# Side-chain swaps in an antibody Fv designed against J5585_09630

The target is the putative regulatory protein J5585_09630 from Bacillota, or possibly one domain of it. The site consists largely of loops, one bearing a tyrosine between glycines and another a cysteine and lysines, with neighbouring strand and helix residues.

Target sequence: MKFIGIGYGSMVSGDRIIAVCSPESAPVKRMVSDAKDSGRLIDVTCGKKTKAVIVTDSDHIILSALSAESLSEKLDAAEE

Starting Fv: VH: QVQLQQWGAGLLKPSETLSLTCAVYGGSFSDDYWSWIRQPPGKGLEWIGEIDHDGSTNYNPSLKSRVTISVDTSKNQFSLKLSSVTAADTAVYYCAREAEIGPSIAMDNWGQGTLVTVSS VL: DVVMTQSPLSLPVTPGEPASISCRSSQSVLKGQAGYLLDWYLQKPGQSPQLLIYLVSNRASGVPDRFSGSGSGTDFTLKISRVEAEDVGVYYCMQLSQGIHTFGQGTKVEIK

Co-folded model of the target and the binder:
């Protein structure tokens, strides 16, 4: 199990990530809103703009100030 | 490697608007935050605010009413405007990149600084 | 509003001797799994600031191992184990909370 950095000193287990999404689409925005309402939202942006939405296998939704591209590169490196 | 080059008028009269530009070379504009910081002569650093490539901003609450930071992504530039200046706004102004470092994000590149003097 | 208070504000040192700089936050600094969100910057005479330490204790690229950081909660310390002439300058701590960055007042390290 490898952890990847998701900005501002926060990390998540790479094995527990299901998807990394752009925050701009309507379905993703609804998913974020639903997670917030049900206590499943984890915001690690430190007040910066959300650049990626991370979906975990526990159905927790994580907001990151790192781009989906940056997070994807970290996941690729972690597979090694 | 990222390099920041900044320019703008160095001498202003009270009530004028300070206007500075910072150009970004050698890096992506898309993932980082771009900050302005100032330093009055002989004093410490004061963060002014920041912008990302989409135009999302955060401003120091003490300056927010007078500050506008904007971005021109076609030129890889961002700018600072500070309205209604007084002598208290005399400072060296820096631009900086806030970018990923390890599991964190920090200001890893700074421009050379521009002295702006507000005369009587 | 978060206030970052450094002490001392002026620190004359003899080359080869240790130096210690304190940074205190008015509120607990945010913490991730990799540490507290507290950075140190150095501004050498006539230069722009440069990143020295991030997340309390991690040295930026090229920073010698005589620099070390520690602390937790509201109290943080930067140490230089043996000061060299090139270490002179003003040291600033900085924190981030809710999109707002706050610097300490700075500690001027100079050779006596």
């Amino acid at each position: 199990m490898k952890f990847i950095g998701i900005g501002y000193g926060s990390m998540v287990s790479g094995d527990r990530i299901i998807a990394v999404c752009s925050p701009e689409s309507a379905p993703v925005k609804r998913m974020v809103s639903d997670a917030k309402d049900s206590g499943r939202l984890i915001d690690v942006t430190c007040g910066k703009k959300t650049k990626a939405v991370i979906v975990t296998d526990s159905d927790h939704i994580i907001l990151s100030a790192l781009s989906a591209e940056s997070l994807s590169e970290k996941l690729d490196a972690a597979e090694e | 490697q990222v390099q920041l080059q900044q320019w703008g008028a160095g001498l202003l009269k009270p009530s004028e608007t300070l206007s500075l530009t910072c150009a970004v070379y050698g890096g992506s504009f898309s993932d980082d935050y771009w900050s302005w910081i100032r330093q009055p002569p002989g004093k410490g650093l004061e963060w002014i605010g920041e912008i990302d490539h989409d135009g999302s901003t955060n401003y120091n609450p003490s300056l927010k009413s007078r500050v506008t930071i904007s971005v021109d992504t076609s030129k890889n530039q961002f700018s600072l405007k500070l309205s209604s200046v007084t002598a208290a706004d005399t400072a060296v102004y820096y631009c900086a990149r806030e970018a990923e470092i390890g599991p964190s994000i920090a200001m890893d590149n700074w421009g050379q600084g521009t002295l702006v003097t507000v005369s009587s | 509003d978060v206030v970052m208070t450094q002490s001392p504000l002026s620190l004359p040192v003899t080359p080869g001797e240790p130096a210690s700089i304190s940074c205190r936050s008015s509120q607990s600094v945010l913490k991730g799994q990799a540490g507290y969100l507290l950075d140190w910057y150095l501004q050498k005479p006539g230069q722009s600031p440069q990143l020295l330490i991030y997340l309390v204790s991690n040295r930026a690229s090229g920073v010698p191992d005589r620099f070390s950081g520690s602390g937790s909660g509201t109290d943080f310390t930067l140490k230089i184990s043996r000061v060299e002439a090139e270490d002179v300058g003003v040291y600033y701590c900085m924190q981030l909370s809710q999109g707002i960055h706050t610097f300490g007042q700075g500690t001027k390290v100079e050779i006596k």

Every structure and binding outcome described here comes from computation, not experiment. Binder residues are marked HC (heavy chain) or LC (light chain), and unmarked residues belong to the target. Numbering is sequential along each chain rather than by an antibody scheme. Each mutant is made from, and compared with, the incumbent, the best design so far.

At the start, HC Glu50 and HC Glu98 form salt bridges with target Lys48. Target Tyr8 lies against HC Ile105, LC Leu37 and LC Leu96, while the binder's CDR loops make backbone hydrogen bonds to Tyr8, Gly9 and Cys46.

Mutant 1. After swapping HC serine 56 to asparagine and LC glutamine 98 to glutamate, the binder is predicted to hold the target about as tightly as the incumbent does. HC Asn56 rests on Lys49 as the serine did, and LC 98 goes from marginal contact to a backbone hydrogen bond with Cys46. Losing the HC Asp54 salt bridge to Lys49 and the HC Glu98 hydrogen bond to Tyr8 may offset that gain. The starting design remains the incumbent.

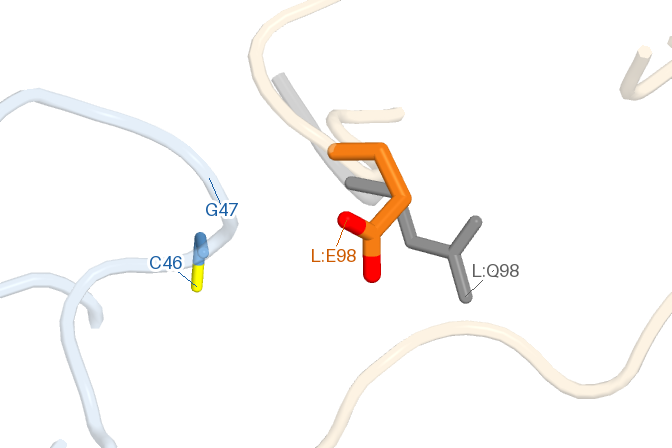
LC glutamine 98 to glutamate beside Cys46 and Gly47, with the old side chain gray, the new one orange and target residues blue. Here and below, any dashes link polar atoms that lie close in one sampled model; the description keeps to bonds found in a majority of the models.

Mutant 2. Once HC glutamate 98 goes to serine and HC serine 104 to proline, the predicted grip is far looser. HC Ser98, short and neutral, keeps neither the Lys48 salt bridge nor the Tyr8 hydrogen bond, and HC 104 loses its faint contact around Tyr8. The binder shifts, breaking salt bridges to Lys49 and Lys74. Lost charge pairing and a stiffened CDR-H3 are both plausible causes.

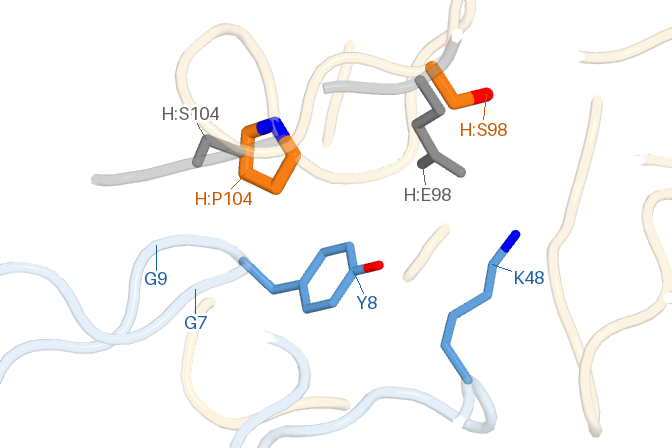
HC glutamate 98 to serine and HC serine 104 to proline, with Gly7, Tyr8, Gly9 and Lys48.

Mutant 3. With HC serine 56 changed to asparagine and LC histidine 101 to tyrosine, the complex is predicted to be more stable. LC Tyr101 hydrogen-bonds to Lys48, as the histidine did, and also packs against it, while HC Asn56 stays on Lys49. A larger ring along the lysine's hydrocarbon stem may outweigh the polar contacts lost elsewhere at Tyr8 and Lys49, although neither swap is tested alone. Both are carried forward.

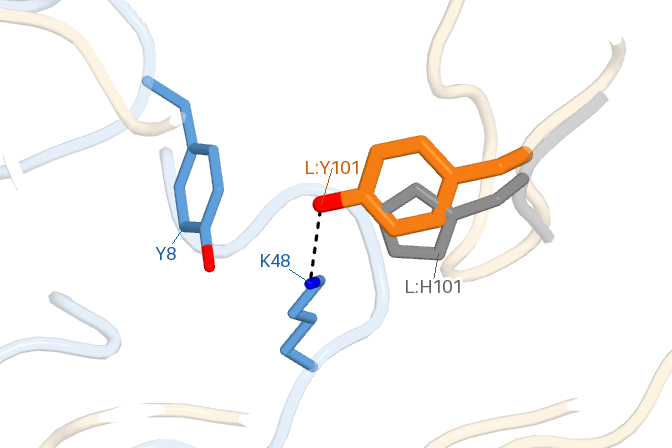
LC histidine 101 to tyrosine, with Tyr8 and Lys48.

Mutant 4. After swapping LC glutamine 33 to phenylalanine and LC tyrosine 101 to isoleucine, the binder is expected to hold on more loosely. LC Phe33 reaches Ile42 but gives up hydrogen bonds to the Gly9 and Met11 backbone, and LC Ile101 lets go of Lys48. New HC Asp31 contacts with Leu66 and Ser67 apparently fail to compensate for removing these polar groups.

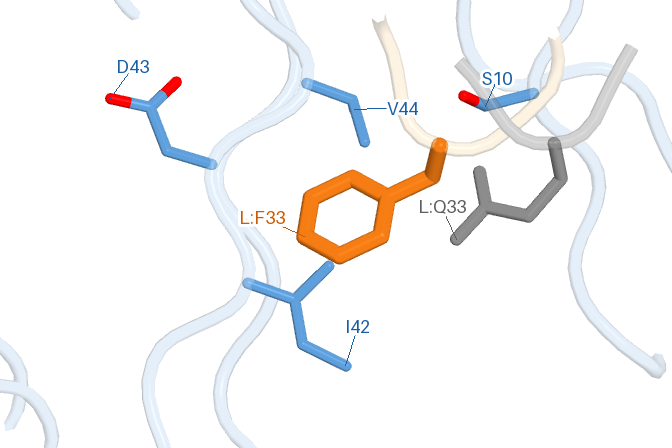
LC glutamine 33 to phenylalanine near Ser10, Ile42, Asp43 and Val44, with the old binder laid onto the new pose.

Mutant 5. Once HC asparagine 56 goes to tryptophan and LC glutamine 98 to serine, the modelled grip loosens. HC Trp56 covers Lys48 as well as Lys49, LC 98 still only grazes Cys46 and Gly47, and HC Pro103 regains a backbone bond to Tyr8. The contacts do not explain the decline.

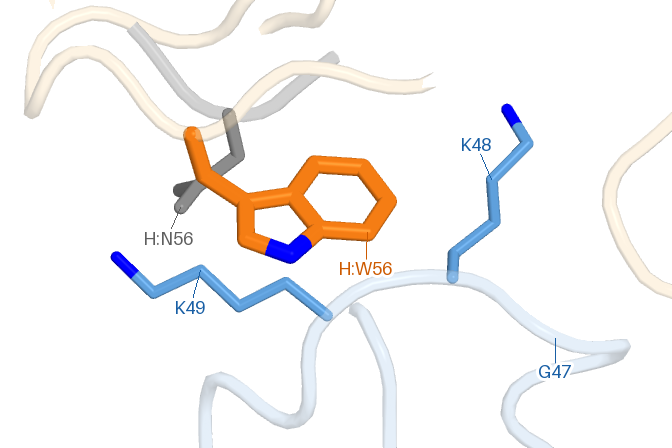
HC asparagine 56 to tryptophan, with Gly47, Lys48 and Lys49.

Mutant 6. With HC proline 103 changed to tyrosine and LC glycine 99 to phenylalanine, the computed complex is less stable. HC Tyr103 lies against Gly9 without the proline's backbone bond there or its contact with Met11. LC Phe99 trades the backbone bond to Cys46 for packing along Gly47, Lys48 and Lys49. The binder moves, suggesting that the rings do not fit where the backbones previously met.

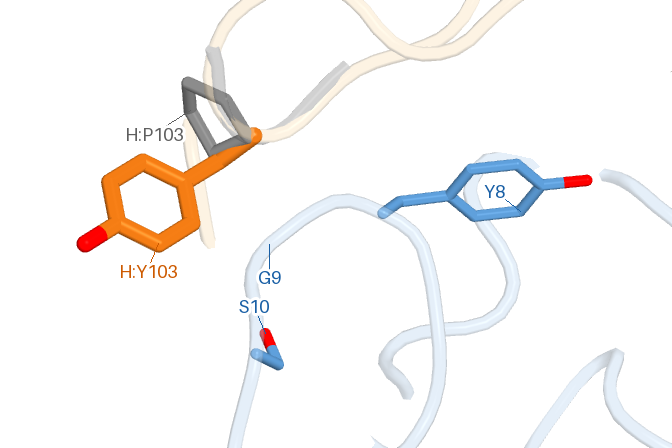
HC proline 103 to tyrosine near Tyr8, Gly9 and Ser10, with the old binder laid onto the new pose.

Mutant 7. After swapping LC leucine 37 to proline and LC tyrosine 101 to arginine, the binder is predicted to hold on far more loosely. LC Pro37 retains little of the leucine's contact with Tyr8, and nearby CDR-L1 hydrogen bonds to Gly9 and Met11 disappear. Where the tyrosine bonded to Lys48, LC Arg101 brings a like charge that probably repels it.

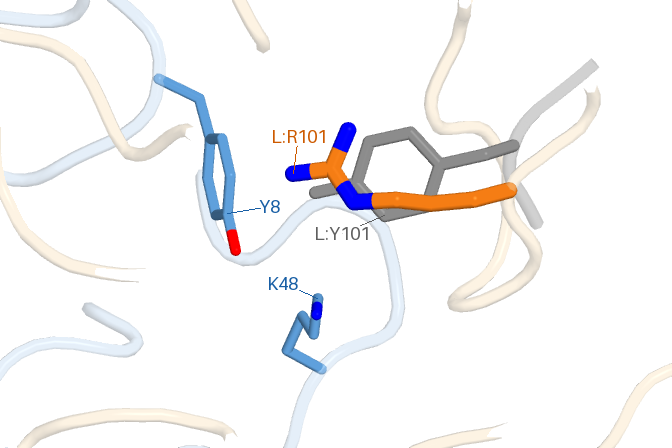
LC tyrosine 101 to arginine, with Tyr8 and Lys48.

Mutant 8. Once LC glycine 32 and LC leucine 55 both go to asparagine, the expected grip is far looser. In the incumbent, LC Gly32 skims Gly9 and Ser10, and LC Leu55 rests on Gly9. Polar amides may suit this close approach poorly, but the mutant cannot be placed reliably, so its contacts are unknown.

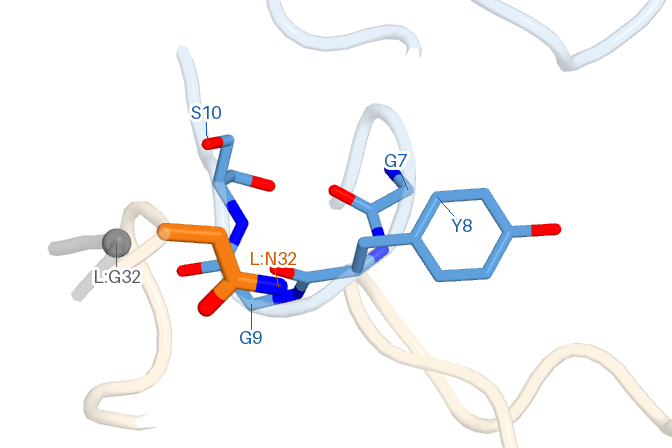
LC glycine 32 to asparagine near Gly7, Tyr8, Gly9 and Ser10, with the mutant laid onto the incumbent's pose.

Mutant 9. With HC aspartate 52 changed to glutamine and LC glutamine 98 to valine, the complex is predicted to be less stable. The HC 52 salt bridge with Lys51 becomes a hydrogen bond, while LC 98 remains peripheral. The lost charge in CDR-H2 may matter, but HC Asp54 gains salt bridges to Lys49 and Lys51, which leaves that explanation uncertain.

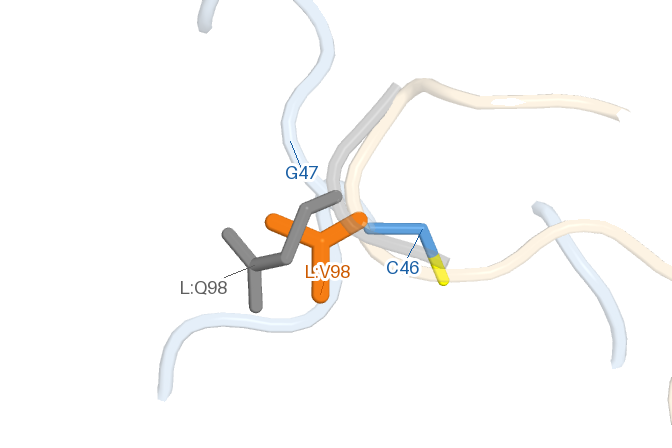
LC glutamine 98 to valine, with Cys46 and Gly47.

Mutant 10. After swapping LC glycine 32 to valine, LC alanine 34 to leucine and LC glutamine 98 to glutamate, the binder is predicted to hold on more tightly. LC Val32 turns a faint contact with Gly9 into packing, and LC Leu34 extends to Met11 while preserving the backbone bond to Gly9. LC Glu98 stays marginal. Elsewhere, LC Leu37 gains contact with Cys46 and LC Gln33 loses its backbone bond to Gly9. Better nonpolar coverage by CDR-L1 is a plausible reason, though the swaps are not separated. All three enter the incumbent.

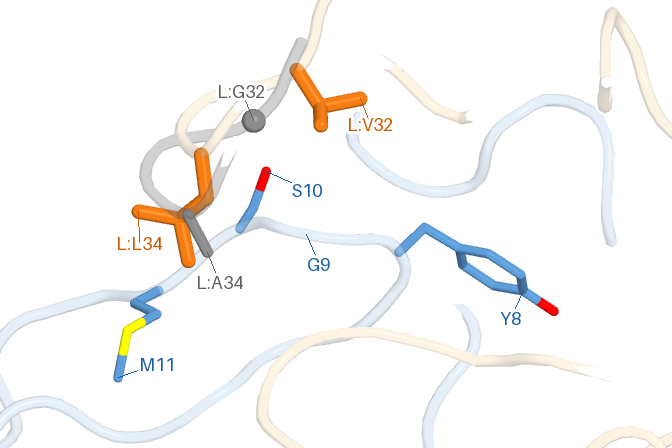
LC alanine 34 to leucine and LC glycine 32 to valine, with Tyr8, Gly9, Ser10 and Met11.

Mutant 11. Once LC alanine 60 goes to phenylalanine and LC glycine 99 to histidine, the modelled grip is far looser. LC 60 has no lasting target contact before or after. LC His99 abandons the Cys46 backbone bond, instead bonding to the Gly47 backbone and leaning on Lys48. The binder shifts, as in mutant 6, which suggests that this CDR-L3 position has little room for a side chain.

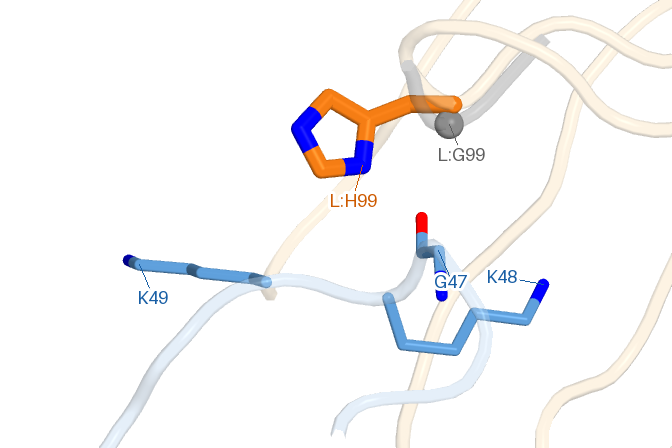
LC glycine 99 to histidine near Gly47, Lys48 and Lys49, with the old binder laid onto the new pose.

Mutant 12. With HC asparagine 56 changed to leucine, LC glycine 99 to asparagine and LC tyrosine 101 to asparagine, the computed complex is far less stable. The original residues engage Lys49, Cys46 and Lys48, respectively. No trustworthy arrangement emerges for the mutant, perhaps because the swaps all disturb contacts with the same target loop.

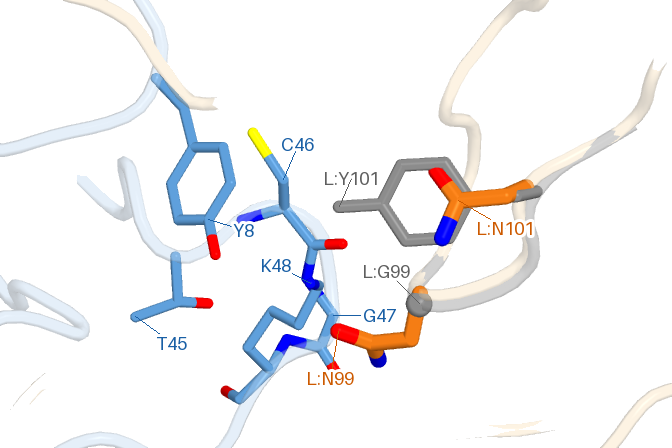
LC glycine 99 and LC tyrosine 101 to asparagine near Tyr8 and Thr45 through Lys48, with the mutant laid onto the incumbent's pose.

Mutant 13. After swapping HC glutamate 98 to phenylalanine and LC leucine 30 to glutamine, the binder is expected to hold on more loosely. LC Gln30 preserves contact with Cys46, but HC Phe98 forfeits the Lys48 salt bridge and finds no replacement. HC Tyr33 also loses its bond to the Lys49 backbone. Together with mutant 2, this suggests a preference for an acid at HC 98.

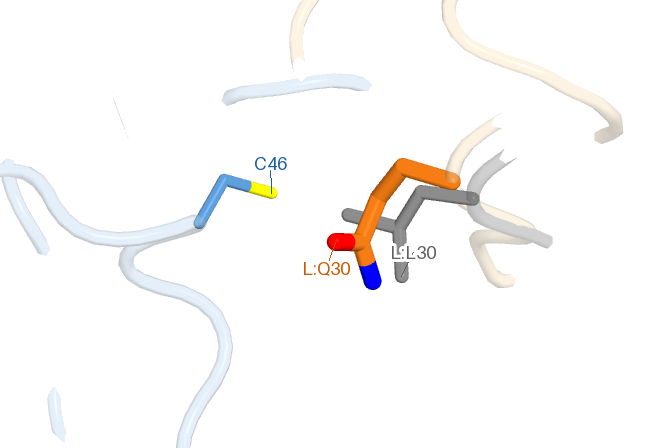
LC leucine 30 to glutamine, with Cys46.

Mutant 14. Once HC serine 104 goes to alanine and LC leucine 30 to proline, the predicted grip tightens. HC 104, formerly brushing Tyr8 and Gly9, now brushes only Gly9. LC Pro30 leaves Cys46, and the HC Tyr33 bond to Lys49 is lost. These contacts do not account for the gain, which might instead reflect loop shape or rigidity. Both swaps are carried forward.

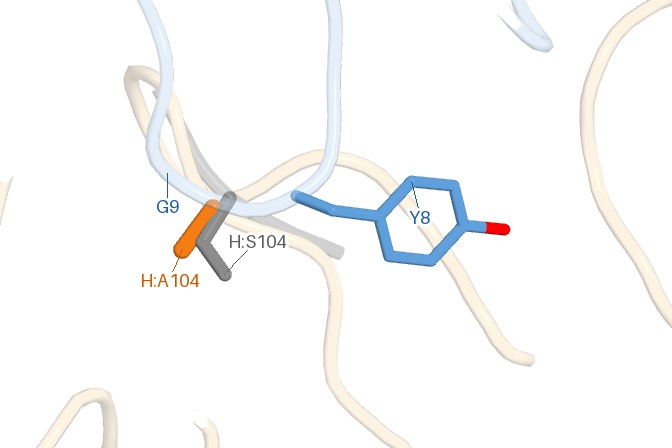
HC serine 104 to alanine, with Tyr8 and Gly9.

Mutant 15. With HC aspartate 31 changed to leucine, HC glutamate 50 to aspartate and LC valine 32 back to glycine, the modelled complex is less stable. HC Leu31 cannot reproduce the aspartate's hydrogen bonds to Ser67 and Ser70, and it leaves Leu66. The shorter HC Asp50 keeps its salt bridge but no longer packs against Lys48, from which LC Leu96 and LC Tyr101 also disengage. LC Gly32 only skims Gly9. Any of these losses could contribute.

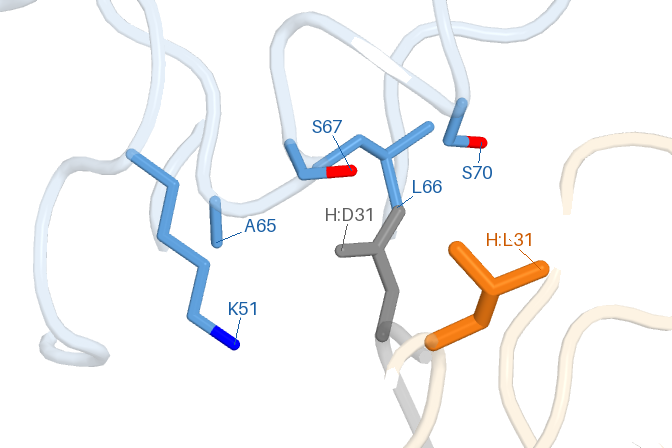
HC aspartate 31 to leucine, with Lys51, Ala65, Leu66, Ser67 and Ser70.

Mutant 16. After swapping HC alanine 104 to glycine and LC leucine 34 to phenylalanine, the binder is predicted to hold on far more loosely. LC Phe34 keeps the leucine's contacts with Gly9 and Met11 and adds Ser10, while HC 104 remains marginal. The contacts offer no explanation, though a more flexible CDR-H3 or crowding by the ring is possible.

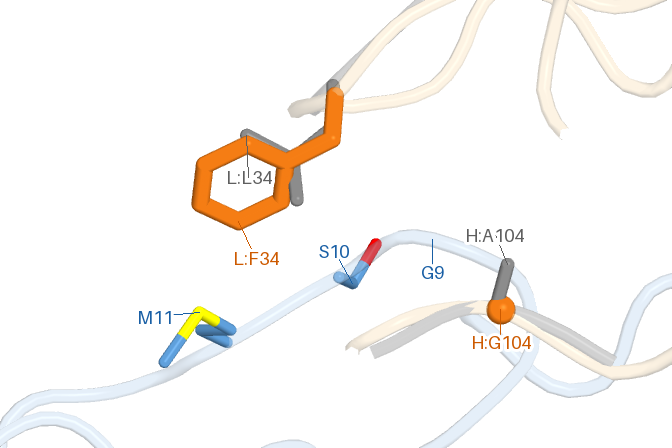
LC leucine 34 to phenylalanine and HC alanine 104 to glycine, with Gly9, Ser10 and Met11.

The best design is mutant 14, which also inherits the swaps of mutants 3 and 10. It differs from the start by HC Asn56, HC Ala104, LC Pro30, LC Val32, LC Leu34, LC Glu98 and LC Tyr101. Its predicted binding is far better than that of the starting design, and its interface is modelled with confidence.

Final Fv: VH: QVQLQQWGAGLLKPSETLSLTCAVYGGSFSDDYWSWIRQPPGKGLEWIGEIDHDGNTNYNPSLKSRVTISVDTSKNQFSLKLSSVTAADTAVYYCAREAEIGPAIAMDNWGQGTLVTVSS VL: DVVMTQSPLSLPVTPGEPASISCRSSQSVPKVQLGYLLDWYLQKPGQSPQLLIYLVSNRASGVPDRFSGSGSGTDFTLKISRVEAEDVGVYYCMQLSEGIYTFGQGTKVEIK

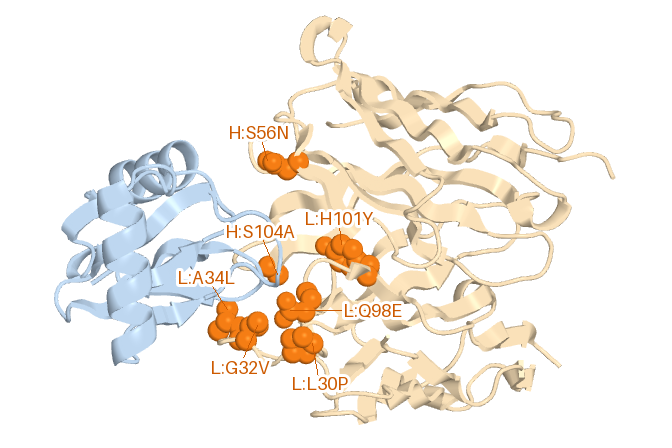
The whole final complex, with the target pale blue, the binder pale orange and side chains that differ from the start as orange spheres.

Against this target, the predictions favor surrounding Lys48 with both charge and packing: glutamates at HC 50 and HC 98, tyrosines at HC 33 and LC 101, and leucine at LC 96. Further acids meet Lys51 (HC Asp52), Lys74 (HC Glu100), and Ser67 and Ser70 (HC Asp31). From Tyr8 to Met11, they favor moderately sized aliphatic side chains, namely HC Ile105, LC Val32 and leucines at LC 34, LC 37 and LC 55. Hydrogen bonds to the target backbone from HC Pro103, LC Gln33, LC Leu34 and LC Gly99 complete the interface.

Because every mutant combines swaps, single-position preferences remain inferences. With that limit, the predictions argue against positive charge beside Lys48, removing the lysine-paired acids, adding a side chain at LC 99, and placing aromatic rings at HC 56, HC 103, LC 33 or LC 34, even where they add contact.